The binder covered a helical face of the flagellar protein FliT from Candidatus Arthromitus, where leucines and isoleucines lay among acidic side chains. Every structure and binding outcome here came from prediction, not measurement.

Target sequence: MEELVYNQLKIFKDLTMRIIDAVNFEDTELVLDLMDERQIILNELDGCDKDVLIKCANDLDIIKMDLLLESLMKNKISDIYNEIKNISRERKTVQAYNNNNSSNYSAFVYEV

Starting nanobody (VHH): QVQLVESGGGLVQAGGSLRLSCAASGSISNAKRLGWYRQAPGKQRELVAAIYKHAGTLYADSVKGRFTLSRDNAKNTVYLQMNSLKPEDTAVYYCNVQLRNEYWGQGTQVTVSS

This is the structural model for those sequences.
Amino acid sequence: MEELVYNQLKIFKDLTMRIIDAVNFEDTELVLDLMDERQIILNELDGCDKDVLIKCANDLDIIKMDLLLESLMKNKISDIYNEIKNISRERKTVQAYNNNNSSNYSAFVYEV
Amino acid sequence: QVQLVESGGGLVQAGGSLRLSCAASGSISNAKRLGWYRQAPGKQRELVAAIYKHAGTLYADSVKGRFTLSRDNAKNTVYLQMNSLKPEDTAVYYCNVQLRNEYWGQGTQVTVSS
């Protein structure tokens, strides 16, 4: 029982390390596939004794690995979000330029 | 949609062997996880053995060394070889395949008499 939970969390940890590598290599399809496998392990551990789960997670240093992955993913999401904002600004600039060609006077008033 | 059909269950004396088969109606080569669960009367369903796409094969402690999980991707079939069977192995055994969706077989009864 405790050995099974330990081995399941060992798989979870290995999957987490592989996700970190895949994020660094920008292999998005592999990242998603590995995250799905990791979620499958979490679902298998649902209903497990919380004290056993916490002990095994501590023994395997899983919290530290999850914090590392979380930080890496936050940085990637932030990069994607900033790119979307840049695209939106480019679209607004194009629309303002097109509107300025048809309403040049108004564009000068609101440029700032 | 994938359909799973189990076979190979039955009545066997303690110390005996059975081989369970699970035939899938579609490809299982890209399954994220595949294997077998079991449920004894009055107990919750438990994992028996699973193959993970990127992490190998895991066995429950109670069956380690006695059961062997394998697959034949060309036949879209999952196997469970059960040796040295014990009365405690008596349960309904369910094939499970996790692709994009999760699929379950109907179950096959294994009964081990003392």
């Amino acid at each position: 029982m405790e050995e099974l939970v330990y081995n399941q969390l060992k798989i979870f940890k290995d999957l987490t390390m592989r996700i970190i590598d895949a994020v660094n290599f920008e292999d998005t399809e592999l990242v998603l596939d590995l995250m799905d496998e990791r979620q499958i392990i979490l679902n298998e551990l649902d209903g497990c004794d919380k004290d056993v789960l916490i002990k095994c997670a501590n023994d395997l240093d899983i919290i530290k690995m999850d914090l590392l992955l979380e930080s890496l993913m936050k940085n990637k999401i932030s990069d994607i979000y900033n790119e979307i904002k840049n695209i939106s600004r480019e679209r607004k600039t194009v629309q303002a330029y097109n509107n300025n060609n048809s309403s040049n006077y108004s564009a000068f008033v609101y440029e700032v | 949609q994938v359909q799973l059909v189990e076979s190979g269950g039955g009545l066997v004396q303690a110390g005996g062997s059975l081989r369970l088969s699970c035939a899938a109606s579609g490809s299982i080569s890209n399954a994220k996880r595949l294997g077998w669960y079991r449920q004894a009367p009055g107990k919750q369903r438990e994992l028996v053995a699973a193959i993970y796409k990127h992490a190998g094969t895991l066995y429950a402690d109670s069956v380690k060394g006695r059961f062997t999980l394998s697959r034949d991707n060309a036949k879209n079939t999952v196997y469970l070889q059960m040796n040295s069977l014990k009365p405690e192995d008596t349960a309904v055994y369910y094939c499970n395949v996790q692709l994009r969706n999760e699929y379950w077989g109907q179950g096959t009864q294994v009964t081990v008499s003392s």

Residues are numbered sequentially along each chain, not by an antibody scheme. In the starting binder, Lys32 and Arg33 of CDR1 and Lys53 of CDR2 formed salt bridges along an acidic row of FliT: Asp33, Asp36 and Glu44. Binder Tyr52, His54 and Leu58 of CDR2 covered neighbouring hydrophobic residues, and Gln98 of CDR3 rested against target Ile40. Each variant was built from and compared with the template, the best design up to that point.

## Variant 1: R33Y/Y59N

The R33Y/Y59N variant was predicted to bind far less tightly than the template. Binder Arg33 had lain against target Ile40 and formed a salt bridge with target Glu44, while Tyr59 only grazed target Leu4. The variant could not be placed reliably. Losing the charge pair was a plausible cause, though the two replacements were not separated.

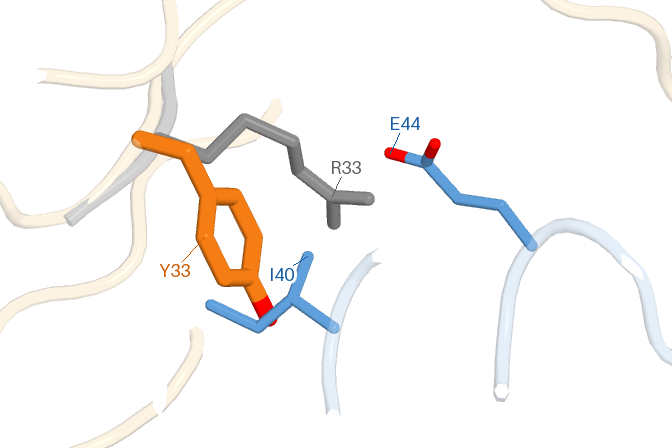
R33Y laid onto the template's pose near target Ile40 and Glu44, with the old side chain gray, the new one orange and target residues blue. In every panel, a dashed line is a polar contact in that particular model; only those that persist from model to model count as bonds in the text.

## Variant 2: K53R/L58F

K53R/L58F was expected to weaken binding. Binder Lys53 had paired with target Asp33, and Leu58 had nestled among target Leu4, Asn7, Gln8 and Ile11. No dependable pose emerged. Arginine preserved the charge, so the bulkier phenyl ring was a reasonable suspect, but either change could have contributed.

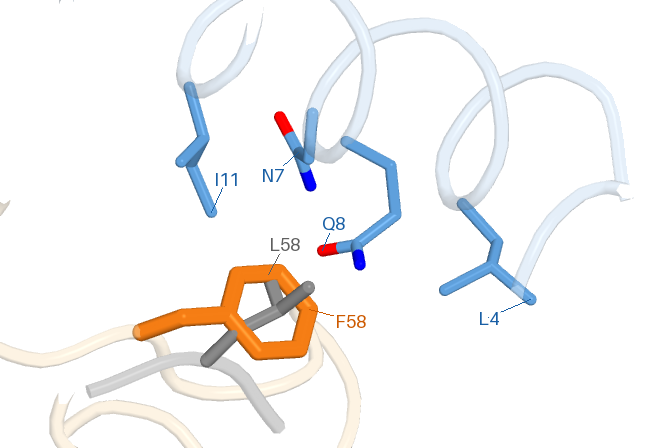
L58F beside target Leu4, Asn7, Gln8 and Ile11.

## Variant 3: R33I/A55Y

The predicted effect of R33I/A55Y was much weaker binding. Isoleucine could not reproduce the salt bridge from binder Arg33 to target Glu44, and tyrosine added a large ring where Ala55 had just brushed target Ile11 and Glu37. With the pose uncertain, lost charge and crowding both remained inferences.

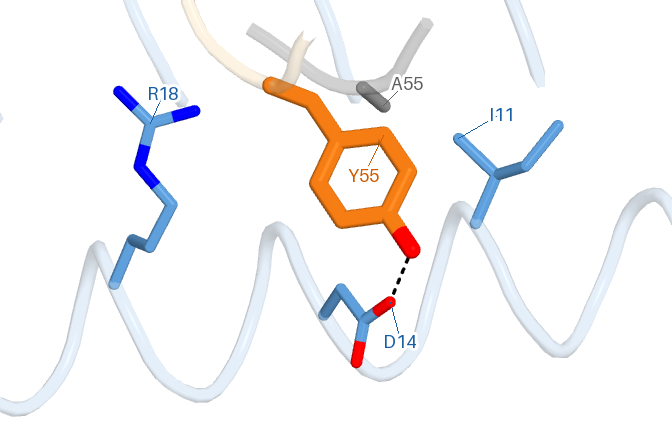
A55Y beside target Ile11, Asp14 and Arg18.

## Variant 4: R33Q/Y52I

As modelled, the R33Q/Y52I variant bound far less tightly than the template. Both original residues had held target Glu44, Arg33 by a salt bridge and Tyr52 by a hydrogen bond, and the tyrosine also contacted target Ile11 and Ile41. The new contacts were unresolved, but removing both partners of one carboxylate probably cost the interface an anchor.

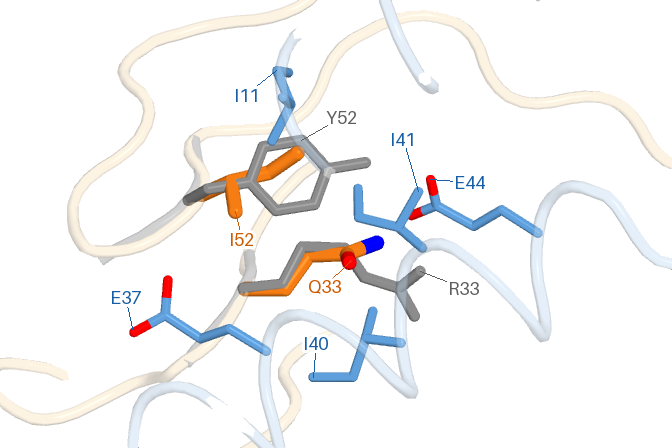
R33Q/Y52I laid onto the template's pose near target Ile11, Ile40, Ile41 and Glu44.

## Variant 5: R33K/Q98Y

R33K/Q98Y was expected to improve binding, and this variant became the template. Binder Lys33 kept arginine's contact with target Ile40 and its salt bridge to target Glu44. Tyr98 met the same isoleucine, as glutamine had, while Lys32 lost its bridge to target Asp33. An aromatic ring may have covered the isoleucine better, but the contacts did not clearly explain the gain or assign it to either replacement.

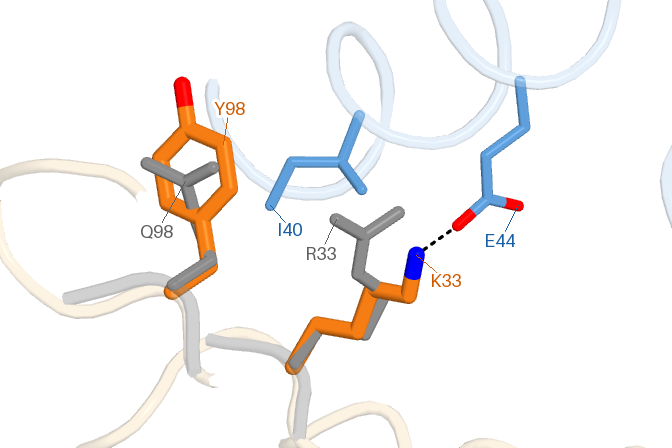
R33K/Q98Y beside target Ile40 and Glu44.

## Variant 6: Y52I/H54R

The computed effect of Y52I/H54R was weaker binding. Binder Ile52 retained only target Ile41, giving up target Ile11 and the hydrogen bond to Glu44. Arg54 gained salt bridges to target Asp33 and Glu37 but lost histidine's hydrogen bonds to target Arg18 and Glu37, and binder Lys53 lost its own bridge. The new charge pairs apparently did not make up for these losses.

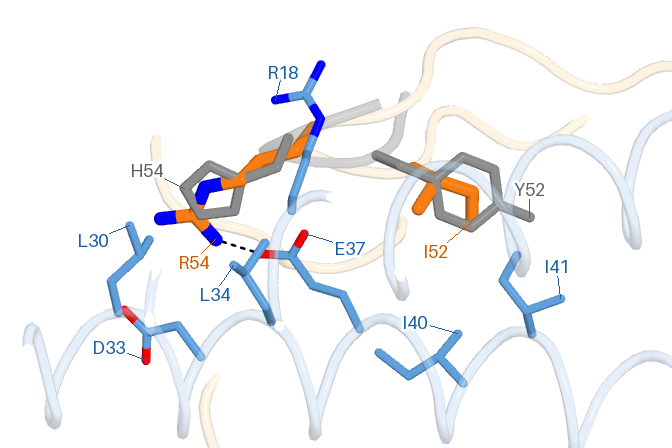
Y52I/H54R beside target Arg18, Leu30, Asp33, Glu37 and Ile41.

## Variant 7: L58I/Y59F

The L58I/Y59F variant was predicted to bind about as tightly as the template and was not carried forward. Binder Ile58 still reached target Leu4, Gln8 and Ile11, though no longer Asn7. Phe59, like tyrosine, only skimmed target Leu4. Both conservative changes appeared to be tolerated.

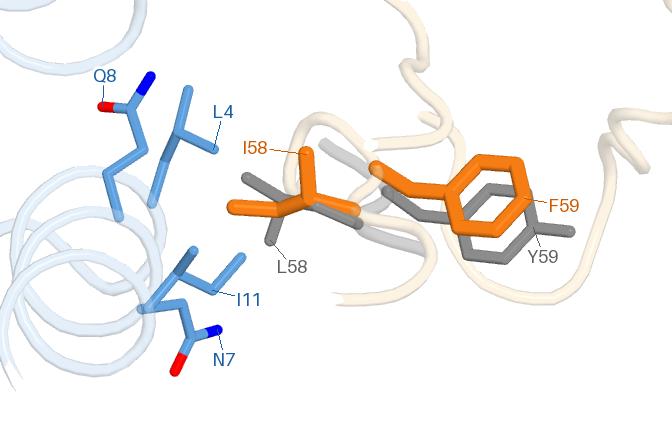
L58I/Y59F beside target Leu4, Asn7, Gln8 and Ile11.

## Variant 8: K32F/Y52A

K32F/Y52A was expected to weaken binding greatly. Phenylalanine removed the charge that had paired binder Lys32 with target Asp36. Alanine removed the ring and hydroxyl with which Tyr52 had engaged target Ile11, Ile41 and Glu44. No reliable pose was obtained, and either loss could have mattered.

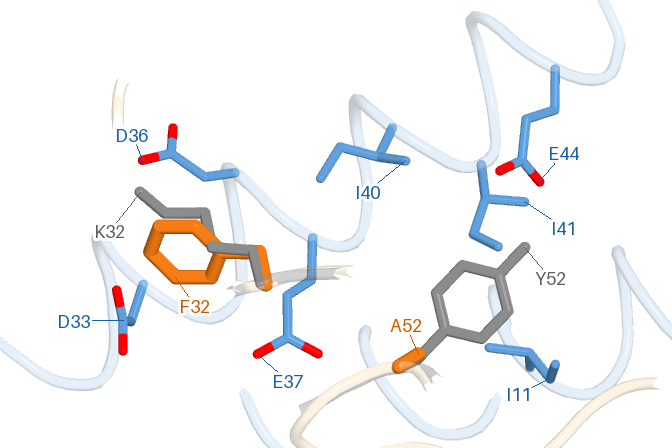
K32F/Y52A laid onto the template's pose near target Ile11, Asp36, Ile40, Ile41 and Glu44.

## Variant 9: K33Q/A55V

The modelled effect of K33Q/A55V was much weaker binding. Binder Lys33 had bridged to target Glu44, and Ala55 had sat against target Leu15. The variant's placement was uncertain. Glutamine is polar but neutral, so the result again suggested a need for positive charge at binder position 33, although branched valine may also have fitted poorly.

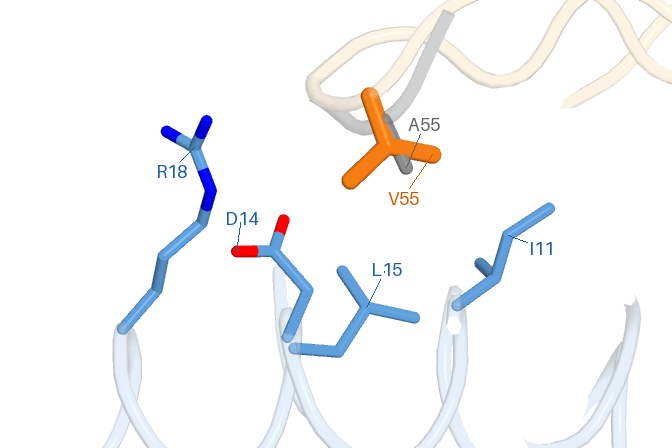
A55V beside target Ile11, Asp14, Leu15 and Arg18.

## Variant 10: L58T/Y98M

In the prediction, the L58T/Y98M variant bound less tightly than the template. Threonine offered less hydrophobic surface to the patch around target Leu4 and Ile11, and methionine put a flexible chain where a ring had met target Ile40. Poorer packing was plausible at either site, but there was no trustworthy pose to confirm it.

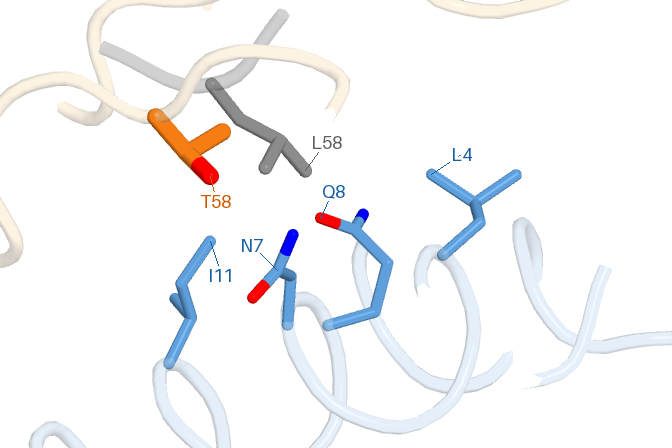
L58T beside target Leu4, Asn7, Gln8 and Ile11.

## Variant 11: Y52N/L58D

Y52N/L58D was expected to weaken binding sharply. Binder Tyr52 and Leu58 had together covered target Leu4, Ile11 and Ile41. Their replacements could not be located with confidence. Short polar side chains would cover this patch poorly, and aspartate would bring negative charge toward an already acidic face.

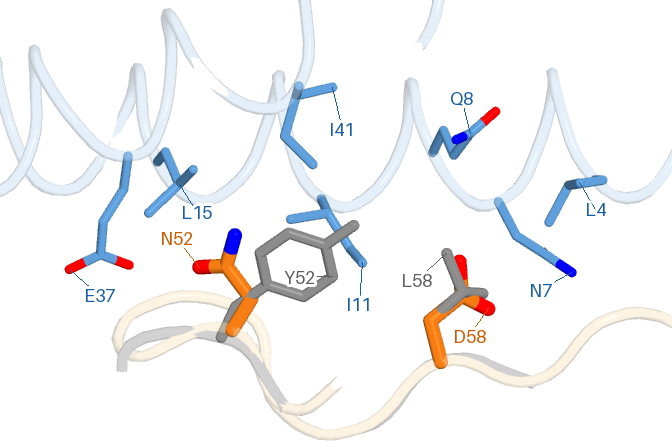
Y52N/L58D laid onto the template's pose near target Leu4, Gln8, Ile11 and Ile41.

## Variant 12: Y52F/K53S

The predicted effect of Y52F/K53S was weaker binding. Binder Phe52 lay against target Ile40 and Ile41 but lost target Ile11 and the hydrogen bond to Glu44. Ser53 gave up the salt bridge to target Asp33 and scarcely reached target Glu37. Keeping the ring was not enough, which suggested that the hydroxyl, the charge or both contributed.

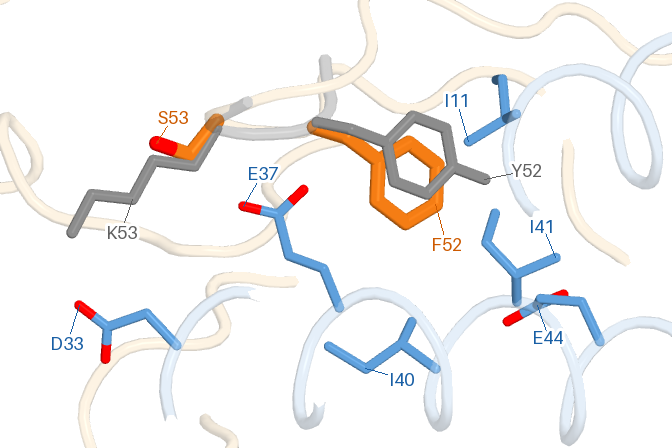
Y52F/K53S beside target Asp33, Glu37, Ile40, Ile41 and Glu44.

## Variant 13: K33F/H54Y

The K33F/H54Y variant was computed to bind far less tightly than the template. Binder His54 had contacted target Leu30 and Leu34 and hydrogen-bonded to target Arg18 and Glu37. Without a dependable pose, tyrosine's fit there was unknown. Phenylalanine could not form the salt bridge to target Glu44, a loss shared with several earlier large declines.

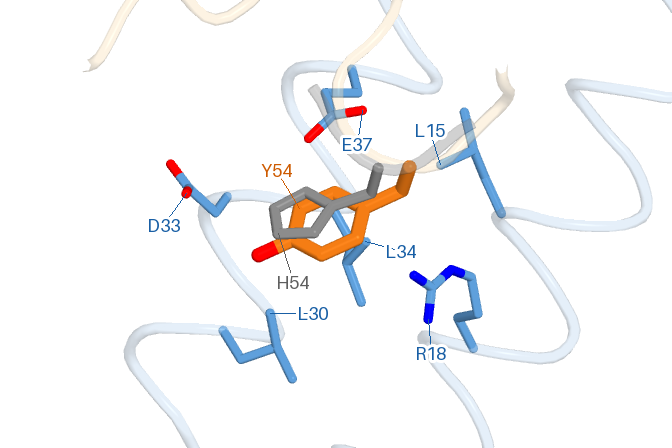
H54Y laid onto the template's pose near target Arg18, Leu30, Leu34 and Glu37.

## Variant 14: Y52R/L58F

Y52R/L58F was expected to weaken binding greatly. Arginine replaced a ring lying on target Ile11 and Ile41, while phenylalanine enlarged the side chain facing target Leu4 and Gln8. The new arrangement was unresolved. Even with target Glu44 nearby, a flexible cation may have been a poor substitute for tyrosine.

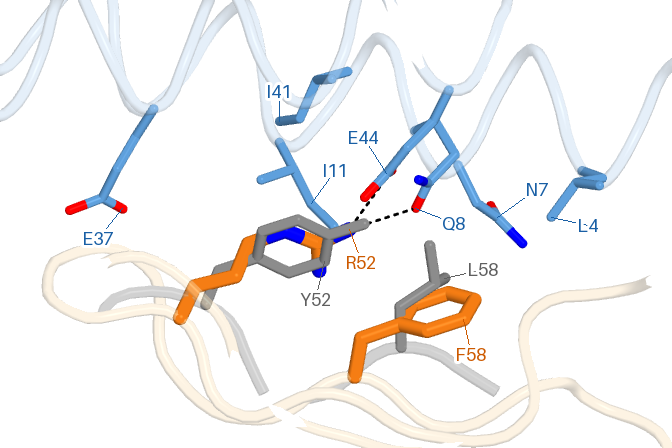
Y52R/L58F beside target Leu4, Gln8, Ile11, Ile41 and Glu44.

## Variant 15: K32N/H54E

With K32N/H54E, predicted binding was neither clearly stronger nor weaker, and the template was kept. Binder Asn32 lost the salt bridge to target Asp36 and touched target Glu37 instead. Glu54 kept the backbone hydrogen bonds and gained a bridge to target Arg18, but sat near the like charge of target Asp33. Binder Lys53 and Ala55 added backbone hydrogen bonds to target Glu37. Gains and losses may have cancelled.

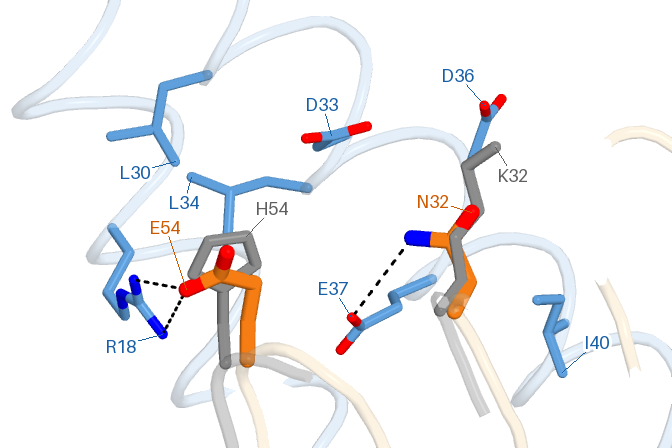
K32N/H54E beside target Arg18, Asp33, Asp36 and Glu37.

## Variant 16: H54W/A55S

The H54W/A55S variant was predicted to bind far more tightly and became the template. Binder Trp54 lost histidine's side-chain hydrogen bond but kept the backbone ones, and spread across target Arg18, Leu30, Asp33, Leu34 and Glu37. Ser55 contacted target Ile11 rather than Leu15 and hydrogen-bonded to target Glu37 through both backbone and side chain. Binder Lys53 also gained a backbone hydrogen bond to that glutamate, and Asp61 gained a hydrogen bond to the backbone of target Met1. Broader packing and the richer polar network probably helped, though neither replacement was tested alone.

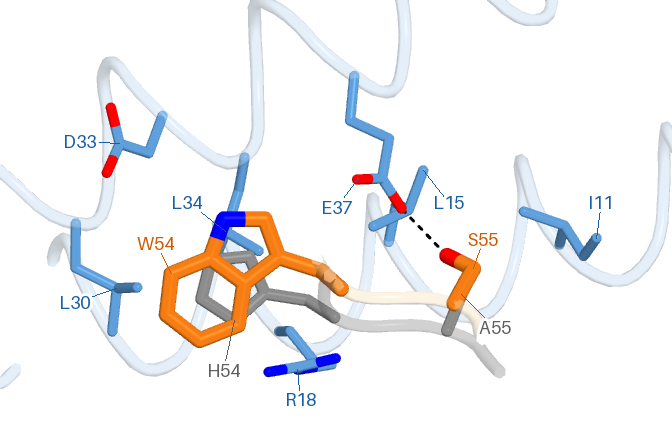
H54W/A55S beside target Ile11, Arg18, Leu30, Asp33, Leu34 and Glu37.

## Variant 17: K33R/W54H

K33R/W54H was expected to weaken binding. Both replacements restored starting residues. Binder Arg33 kept the bridge to target Glu44 and added contact with target Ile40, whereas His54 kept the backbone hydrogen bonds but no longer covered target Arg18 or Leu30. This pointed to the value of tryptophan's larger ring, without excluding a preference for lysine over arginine.

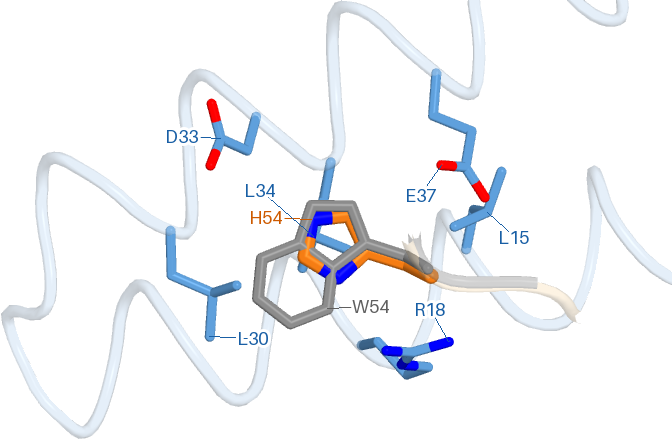
W54H beside target Arg18, Leu30, Asp33, Leu34 and Glu37.

## Variant 18: Y59D/Y98F

The computed effect of Y59D/Y98F was to leave binding about as it was, so the template stayed. Binder Asp59 remained at the fringe near target Leu4, and Phe98 kept the contact with target Ile40. Neither the ring at position 59 nor the hydroxyl at position 98 seemed necessary.

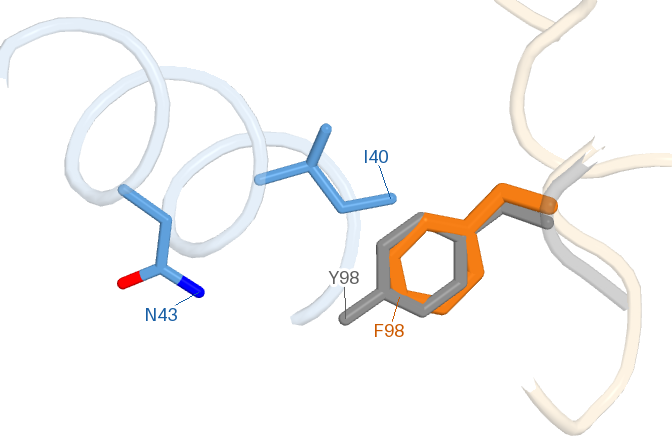
Y98F beside target Ile40 and Asn43.

## The resulting design

The best design overall was variant 16: QVQLVESGGGLVQAGGSLRLSCAASGSISNAKKLGWYRQAPGKQRELVAAIYKWSGTLYADSVKGRFTLSRDNAKNTVYLQMNSLKPEDTAVYYCNVYLRNEYWGQGTQVTVSS

It carried R33K/H54W/A55S/Q98Y and was predicted to bind far better than the starting nanobody, with moderate confidence in the modelled interface.

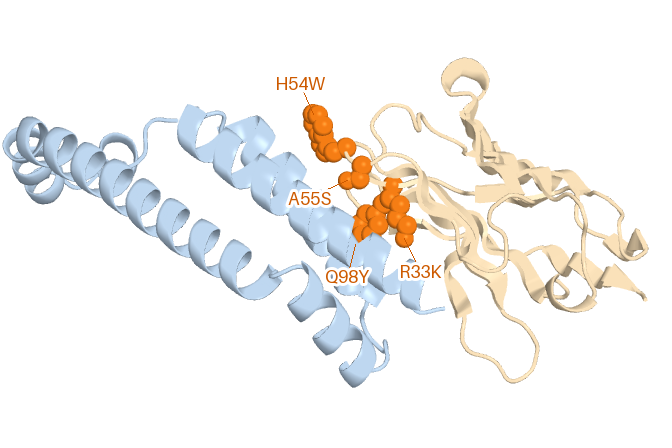
The whole final complex, with FliT pale blue, the binder pale orange and side chains that differ from the start as orange spheres.

## What the predictions favored

Because replacements came in pairs, preferences at single positions were inferred. The most consistent centred on target Glu44, where the predictions favored a positive residue at binder position 33 and tyrosine at 52, which combined a hydrogen bond with cover for target Ile41. Around target Arg18, Leu30, Leu34 and Glu37, they favored broad tryptophan at binder position 54 together with small, hydrogen-bonding serine at 55.

Supporting roles went to leucine or isoleucine at binder position 58 against target Leu4 and Gln8, an aromatic ring at 98 over target Ile40, and lysine at 53 opposite target Asp33. Binder Lys32 paired with target Asp36 but was replaceable in one combination, and position 59 appeared permissive. Framework Asp61 and Lys64 contacted the target's N-terminus and were never varied.

The changes to avoid, by these predictions, were a neutral residue at binder position 33, any of the tested replacements of Tyr52, larger hydrophobic side chains at 55, and polar or aromatic ones at 58. Adding positive charge was not enough on this acidic face: the favored designs combined well-placed charges and hydrogen bonds with close cover of the hydrophobic residues between them.